# Shaping a minibinder for a cyanobacterial dehydratase

The target is a putative pterin-4-alpha-carbinolamine dehydratase from Cyanophyceae, the cyanobacteria.

Its sequence is: MRWVWWVGLVLGWPGVGLALPPPLLPVPTVDQALAGLPRWQRQGQVLTLTATFPDFVQAMAFVNRLVAPAERLGHHPEIKINYNRVTLVLTTHDAGGLTQLDVDLAQVIQGLLGSP

The starting binder, 93 residues long, is: ETITVPIPLSEFEYDEDTGRYEKDFTVTFSDGTIFRIRVKYDEDNNNQIRLEIRDANDNLLVDFISNAVVVGDVLVIVRRDGDTLYILIERFD

Backbone model:
């Protein structure tokens, strides 16, 4: 394991006492980002993706691949699994809507799935 | 395999054609796989990060405005700490 990681990743946020959420993105900014994210849709203040796999094993394998990237980003999707169908929902609860964290994670997850 | 590349902001070069600061570097994994990574930040647009990743043959793999991308089984994340950008490059499975 490399020992020099995210050595106190502090974004220089003012008033750091409790962790402050990142700023909300304007809806047009989110929709512009989604032009590059065809697997994702915005529904109000959430991003949603549904992926269908040949079977439960492959659905679970995909869900397991999310773990490391989500932990590295410090941001996690809501995950629903219905046999071979996985539904992911992204939002930043502490901010009350969509932030750059949601867009970043959406990009990562789309990269895991590849092109449609 | 995880590789962390710290790059002080002073090492980025301004590109007059794009209006962004840029830094290029190459990552070689232990199996010989090579990624050519260009990190761009836009000081005039909330220090927005753009990630451009090419393979050893200079084929474009990813070009996105994001702090994080995945290419195959490789995760690339940019985080700022003070006057240094830290680029994490991790192959995962």
């Amino acid at each position: 394991m490399r020992w020099v990681w995210w050595v106190g990743l502090v974004l220089g946020w003012p008033g750091v006492g409790l962790a402050l959420p990142p700023p909300l993105l304007p809806v047009p900014t989110v929709d512009q980002a989604l032009a590059g994210l065809p697997r994702w849709q915005r529904q109000g203040q959430v991003l949603t993706l549904t992926a269908t796999f040949p079977d439960f094993v492959q659905a679970m394998a995909f869900v397991n691949r999310l773990v490391a990237p989500a932990e590295r980003l410090g941001h996690h999707p809501e995950i629903k699994i219905n046999y071979n169908r996985v539904t992911l929902v992204l939002t930043t609860h502490d901010a009350g809507g969509l932030t750059q964290l949601d867009v970043d994670l959406a990009q990562v997850i789309q990269g895991l799935l590849g092109s449609p | 395999e995880t590789i962390t590349v710290p790059i002080p902001l002073s090492e980025f070069e301004y590109d007059e054609d794009t209006g962004r600061y840029e830094k290029d570097f190459t990552v070689t994994f232990s199996d010989g796989t090579i990624f050519r990574i260009r990190v761009k930040y836009d000081e005039d647009n909330n220090n927005q990060i753009r990630l451009e990743i090419r393979d050893a043959n200079d084929n474009l793999l990813v070009d996105f405005i994001s702090n994080a991308v995945v290419v195959g089984d490789v995760l690339v994340i940019v985080r700022r700490d003070g006057d240094t950008l830290y680029i994490l490059i991790e192959r995962f499975d």

The target's site spans two helical stretches, one bearing Arg65, Ala68, Pro69, Arg72 and Leu73, the other Gln100, Asp104, Gln107, Val108, Gly111 and Leu112. A largely hydrophobic loop near the N-terminus adds Trp5, Val10, Trp13, Pro14 and Gly15.

Every structure here, and every gain or loss in binding, is a model's prediction rather than a measurement. Each mutant is built on the template, the best design so far, and its changes are kept only if it comes out ahead.

1. What does Thr4His + Arg80Met do, given that neither of these binder strand residues steadily touches the target? The modelled interaction stays about the same, and the template stands. The new side chains find no lasting contact either, which probably explains the indifference.

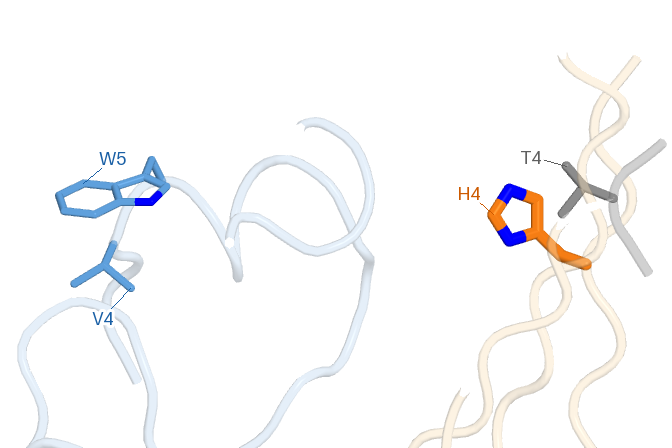
Thr4His near target Val4 and Trp5, with the old side chain gray, the new one orange and the target's residues blue. Here and below, any dashes link polar atoms that lie close in one sampled model; only those that persist from model to model count as bonds in the text.

2. The binder's Arg79 reaches from a strand to lie against target Trp6 and hydrogen-bond to the backbone of target Leu73. How does Arg79Ile fare? It comes out far behind in the prediction, with no reliable placement on the target. Isoleucine is shorter and its side chain cannot donate a hydrogen bond, so an anchor is probably lost.

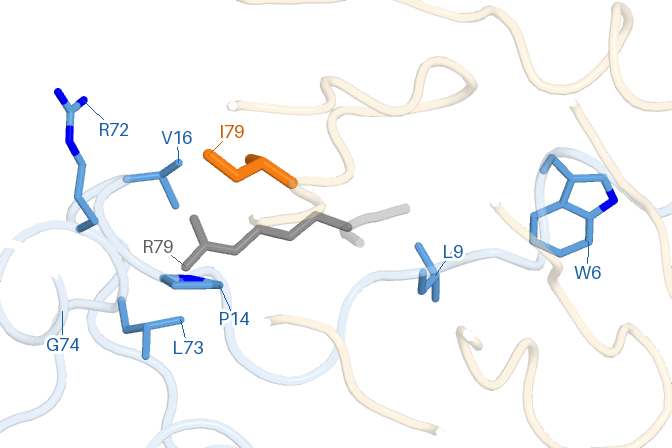
Arg79Ile with target Trp6, Pro14, Arg72 and Leu73.

3. What about Asn67Leu, in a binder loop where asparagine rests on target Asp104 and hydrogen-bonds to it through both backbone and side chain? The modelled interaction gets much weaker, and the binder's position becomes uncertain. Leucine is similar in size but offers a carboxylate no polar partner, which suggests that polarity matters here.

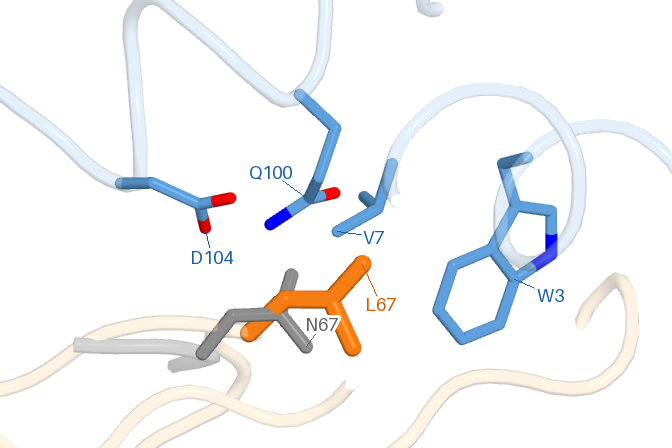
Asn67Leu with target Gln100 and Asp104.

4. Binder Phe64, on a strand, touches target Gln107, while Phe92, in the closing loop, sits against target Pro69 and Leu112. What follows from Phe64Tyr + Phe92Thr? The mutant falls far behind in the prediction, and no dependable complex emerges. Threonine may leave the hydrophobic patch uncovered, but its effect cannot be separated from the tyrosine's.

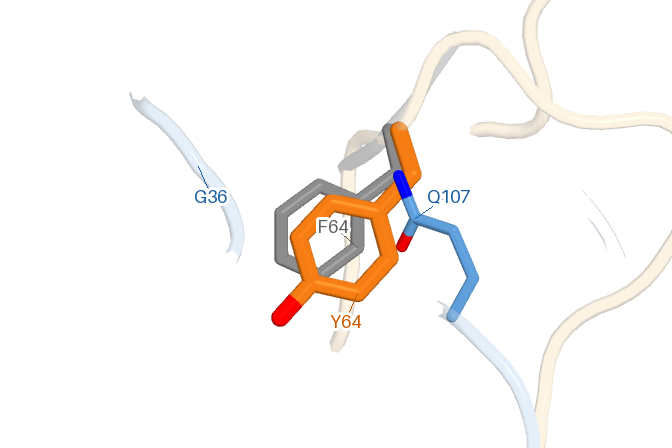
Phe64Tyr with target Gly36 and Gln107.

5. The binder's loop residue Ser66 hydrogen-bonds to target Asp104 and touches Gln107, and its Arg79 holds the backbone of target Leu73. Where does Ser66Arg + Arg79Lys lead? The modelled interaction gets far weaker, leaving no trustworthy contacts to inspect. Arginine may crowd the loop, or lysine, though still positive, may miss the backbone bond.

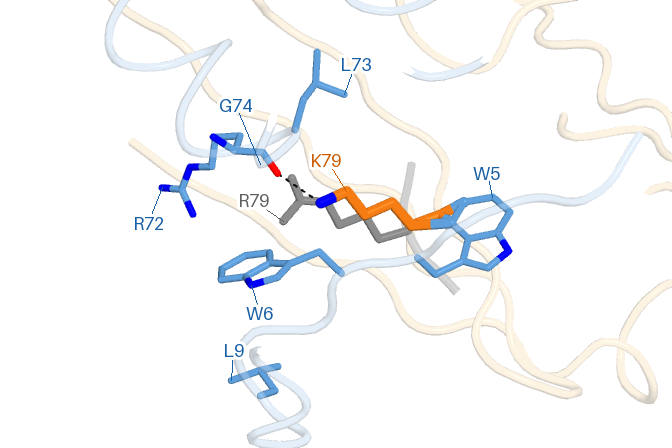
Arg79Lys with target Trp6, Arg72 and Leu73.

6. What does Phe92Trp do alone, enlarging the binder ring that lies on target Pro69 and Leu112? It comes out far behind in the prediction. The binder has no settled position, perhaps because the larger indole does not fit where a phenyl ring does.

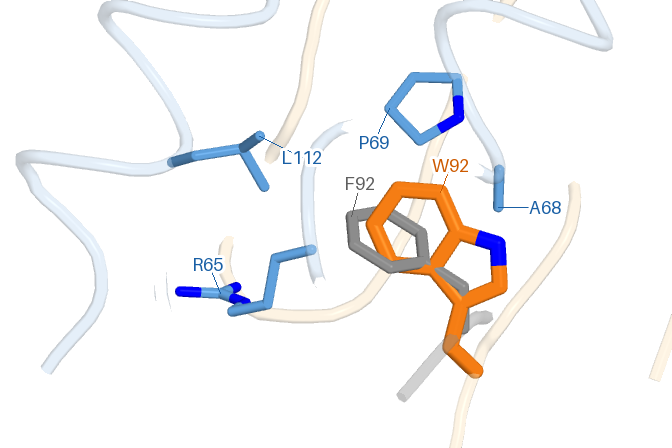
Phe92Trp with target Arg65, Ala68, Pro69 and Leu112.

7. And Phe92Tyr, which adds a hydroxyl to that same ring beside target Pro69 and Leu112? The modelled interaction gets much weaker, with no convincing bound arrangement. Burying a hydroxyl without a partner is costly, so this patch plausibly prefers a wholly nonpolar ring.

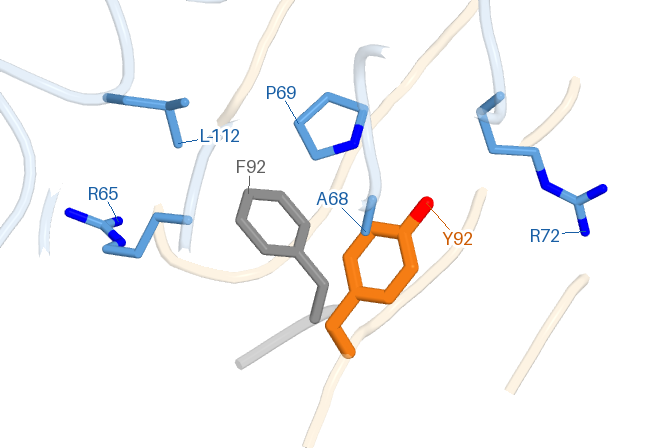
Phe92Tyr with target Ala68, Pro69, Arg72 and Leu112.

8. On the binder's strands, Ala68 grazes target Leu73, Asp104, Gln107 and Val108, and Leu88 leans on target Arg72. What comes of Ala68Pro + Leu88Phe? The prediction puts it far behind and cannot place it with confidence. Proline, lacking a backbone NH, may distort the strand, although the bulkier phenylalanine could also be responsible.

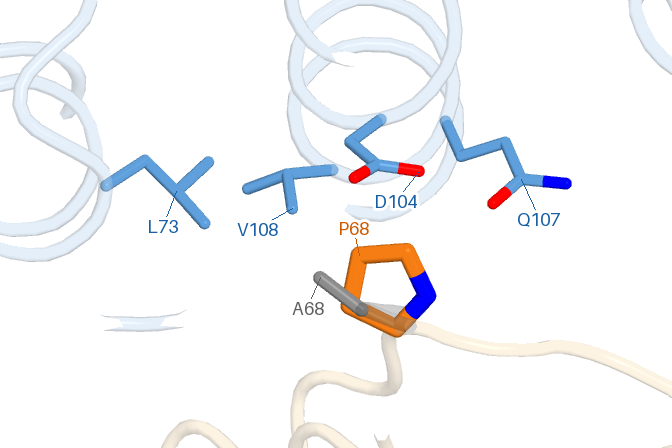
Binder Ala68Pro with target Leu73, Asp104, Gln107 and Val108.

9. Binder Thr2, on the first strand, brushes target Arg72, while Leu75, on another strand, nestles among target Pro69, Arg72 and Val108. How does Thr2Glu + Leu75Val compare? The modelled interaction is far weaker, and its geometry unclear. Any attraction between glutamate and arginine fails to carry the pair, and valine may be too short to fill leucine's place.

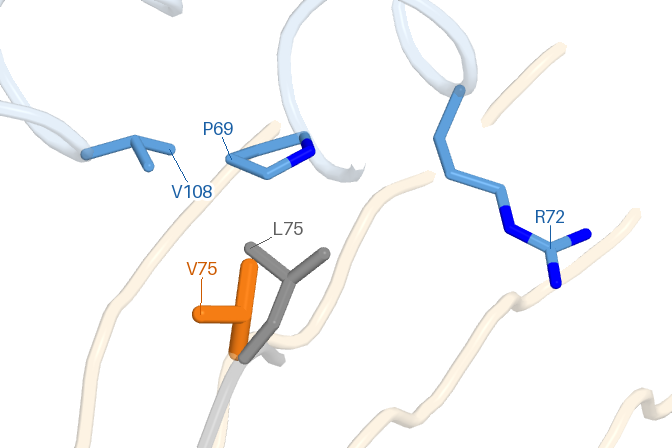
Leu75Val with target Pro69, Arg72 and Val108.

10. What happens with Thr2Ile + Thr4Ile, where the first threonine only skims target Arg72 and the second has no steady partner? The modelled interaction gets stronger, and this mutant becomes the template. Binder Ile2 still just grazes Arg72, while Ile4 now rests against target Val10. A more hydrophobic strand probably suits the target's greasy loop, though neither change is tested alone.

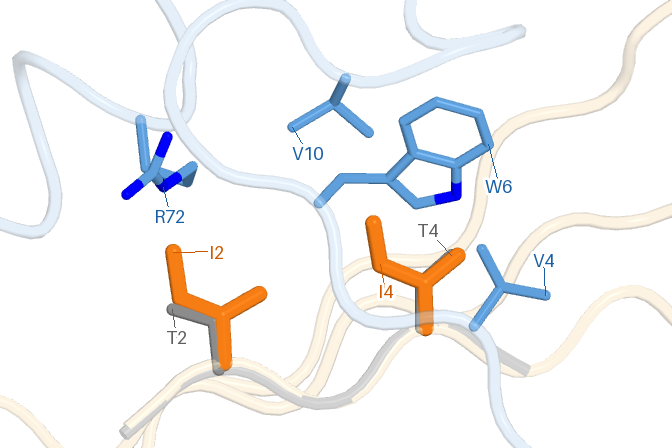
Thr2Ile + Thr4Ile, with the binders superimposed, near target Val4, Trp6, Val10 and Arg72.

11. Does Asp81Leu matter, at a binder strand position with no lasting target contact? It comes out far behind in the prediction. Leucine makes no steady contact either, so the contacts do not explain this result.

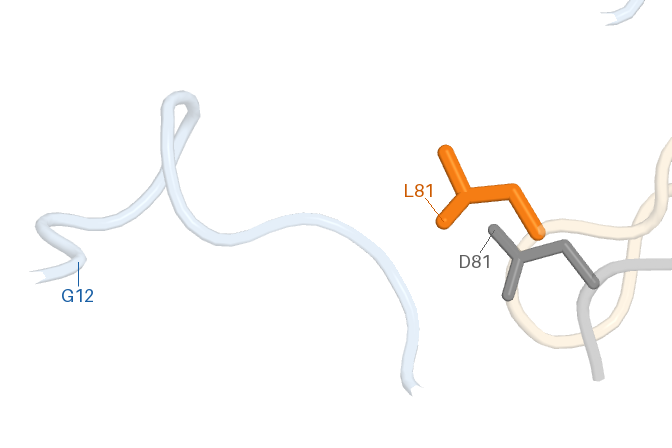
Asp81Leu with target Gly12.

12. In this template, binder Ser66 touches target Gln107, and Arg79 lies against target Trp13 while bonding to the Leu73 backbone. What does Ser66Leu + Arg79Met bring? A much weaker modelled interaction, without a reliable pose. Methionine is long and flexible but cannot replace arginine's hydrogen bond, a likely cost, and leucine may also crowd the loop.

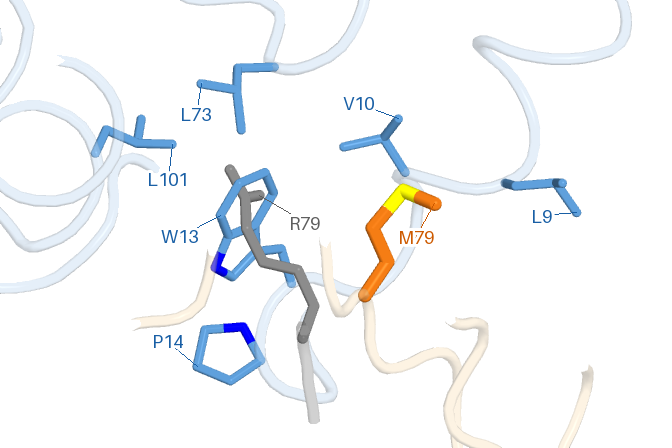
Arg79Met with target Trp13, Pro14 and Leu73.

13. How about Asn67Val + Ile77Val, where the binder's asparagine bonds to target Asp104 and its strand isoleucine meets target Trp13, Arg72 and Leu73? The pair lands far behind in the prediction, its placement unresolved. As with Asn67Leu, losing the polar side chain could be enough, so the cost of trimming Ile77 remains unknown.

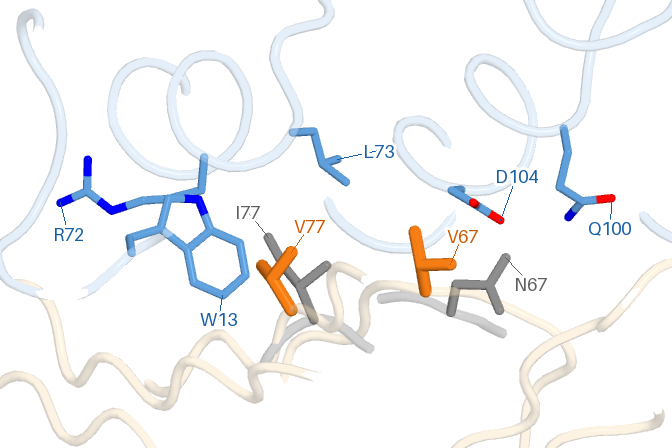
Asn67Val + Ile77Val with target Trp13, Arg72, Leu73 and Asp104.

14. Binder Leu75 contacts target Pro69, Arg72 and Val108, and Phe92 now covers target Ala68, Pro69 and Leu112. What is the effect of Leu75Phe + Phe92His? The modelled interaction gets far weaker. Phe75 keeps the same neighbours, but His92 merely grazes target Ala68, and binder Gly72 loses its backbone hydrogen bond to target Arg65. That points toward the more polar histidine, without clearing Phe75.

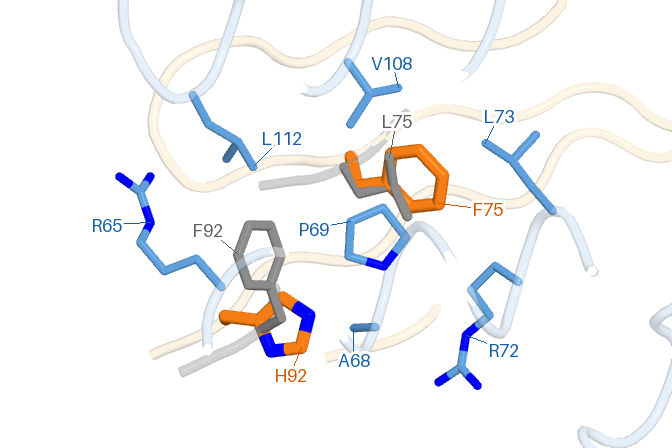
Leu75Phe + Phe92His with target Arg65, Ala68, Pro69, Arg72, Val108 and Leu112.

15. With binder Ile4 on target Val10, and Phe92 on target Ala68, Pro69 and Leu112, where does Ile4Val + Phe92Asn land? It comes out behind in the prediction. Binder Val4 finds target Trp13 instead, Asn92 hardly reaches target Ala68, and the bond from binder Gly72 to target Arg65 again disappears. Loss of the ring is the likelier cause, though the two changes come together.

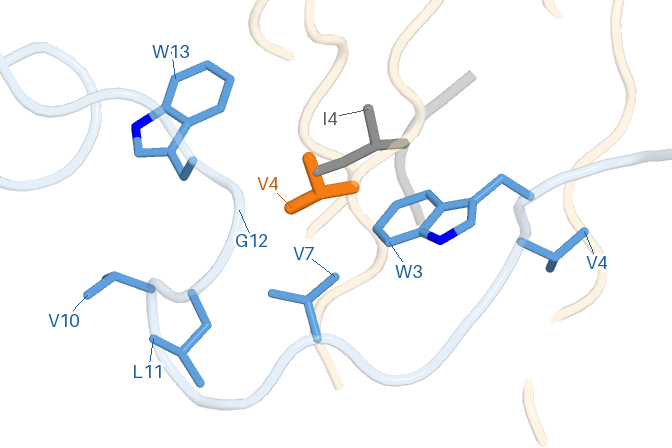
Binder Ile4Val with target Val7, Val10 and Trp13.

16. What if Ile77Asp puts a charge where the binder's isoleucine touches target Trp13, Arg72 and Leu73? The modelled interaction becomes much weaker, and no credible complex remains. Despite the nearby arginine, this position seems to need nonpolar packing, and an aspartate is expensive to strip of water.

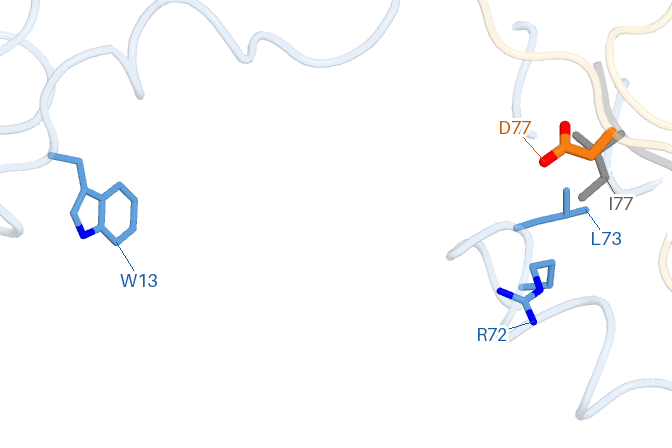
Ile77Asp with target Trp13, Arg72 and Leu73.

17. Two binder strand residues make only glancing contact, Val69 with target Gln107 and Val108, and Tyr86 with target Gly12. What does Val69Ile + Tyr86Arg yield? It finishes far behind in the prediction. Ile69 skims target Val108, and Arg86 settles on target Trp13 and Pro14. Binder Phe64, Ser66 and Ala68 gain contacts with target Leu37, Asp104 and Leu73, respectively. However, binder Gly72 loses its bond to target Arg65, and Phe92 leaves target Ala68 and Pro69, losses that may outweigh the gains.

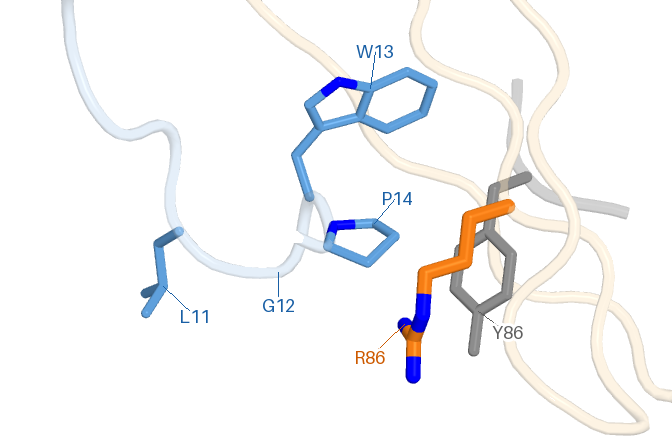
Tyr86Arg with target Gly12, Trp13 and Pro14.

18. What of Ala68Met + Arg79Val, where the binder's alanine lightly touches both helical stretches and its arginine engages target Trp13 and the Leu73 backbone? The modelled interaction gets far weaker, with the binder's position in doubt. Valine cannot supply arginine's hydrogen bond, and methionine may be too large for alanine's space. Either could account for the drop.

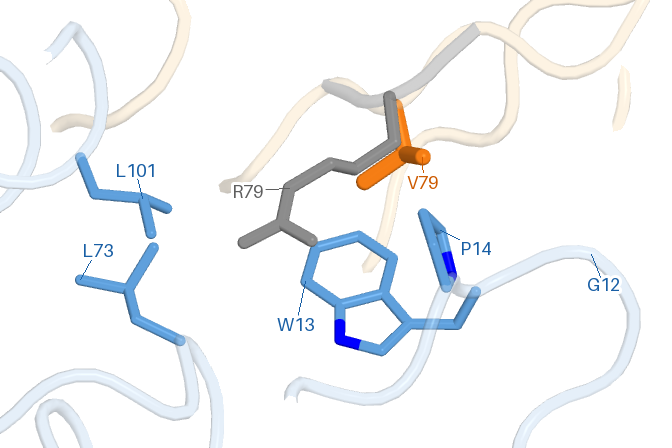
Arg79Val, with the binders superimposed, near target Trp13, Pro14 and Leu73.

19. What happens when Phe64Ala removes the binder ring that rests on target Gln107? The modelled interaction gets much stronger, and the change joins the template. Ala64 still touches Gln107, and binder Ser66 regains its hydrogen bond to target Asp104. The smaller side chain may let the neighbouring loop seat better, though that bond also returns in mutant 17 and is no guarantee by itself.

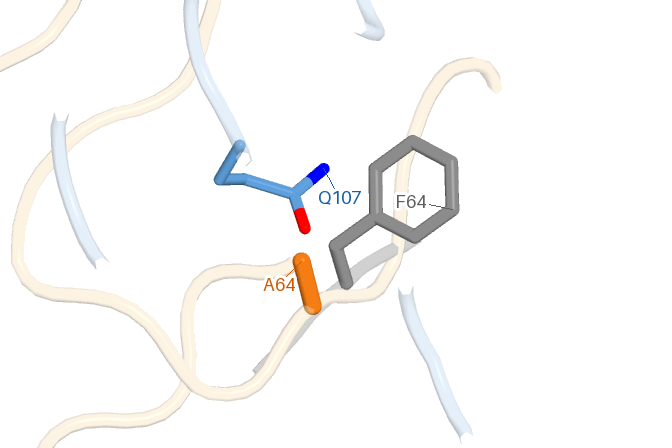
Phe64Ala with target Gln107.

The best design overall carries Thr2Ile + Thr4Ile + Phe64Ala and comes out far ahead of the starting binder in the prediction.

Its sequence is: EIIIVPIPLSEFEYDEDTGRYEKDFTVTFSDGTIFRIRVKYDEDNNNQIRLEIRDANDNLLVDAISNAVVVGDVLVIVRRDGDTLYILIERFD

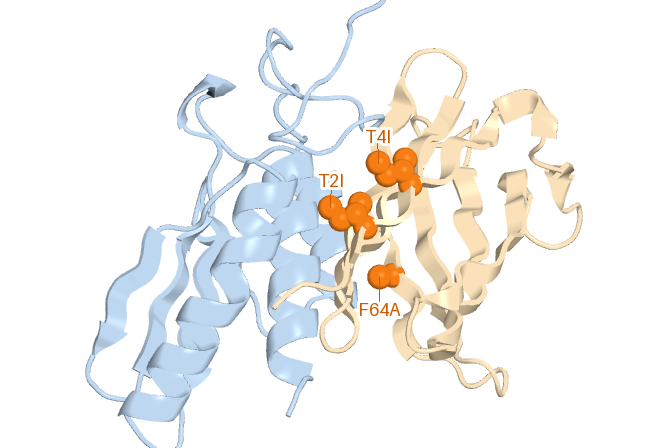
The whole final complex, with the target pale blue, the binder pale orange and the side chains that differ from the start as orange spheres.

So what does this target want from a binder? The predictions favor a hydrophobic centre on the target's helices, supplied by binder Val70, Leu75, Ile77 and Phe92. The evidence is clearest for phenylalanine at 92, where even tyrosine and tryptophan fall far behind, and for keeping aspartate out of position 77.

Around that centre, they favor well-placed polar groups: binder Asn67 and Ser66 facing target Asp104, and binder Arg79 reaching the backbone of target Leu73 and, in the final model, Pro14. Single changes support the roles of Asn67 and Arg79. The final model also has salt bridges from binder Asp73 and Glu90 to target Arg65 and Arg72, respectively, though no mutant tests them.

At the edges, the predictions prefer a small alanine at binder position 64 and the pair of isoleucines at 2 and 4. In the final complex it is Ile2 that rests on target Val10, so the credit stays with the pair. They argue against trading the polar anchors for hydrocarbon, making position 92 larger or more polar, and gaining new contacts at the expense of those around target Arg65, Ala68 and Pro69.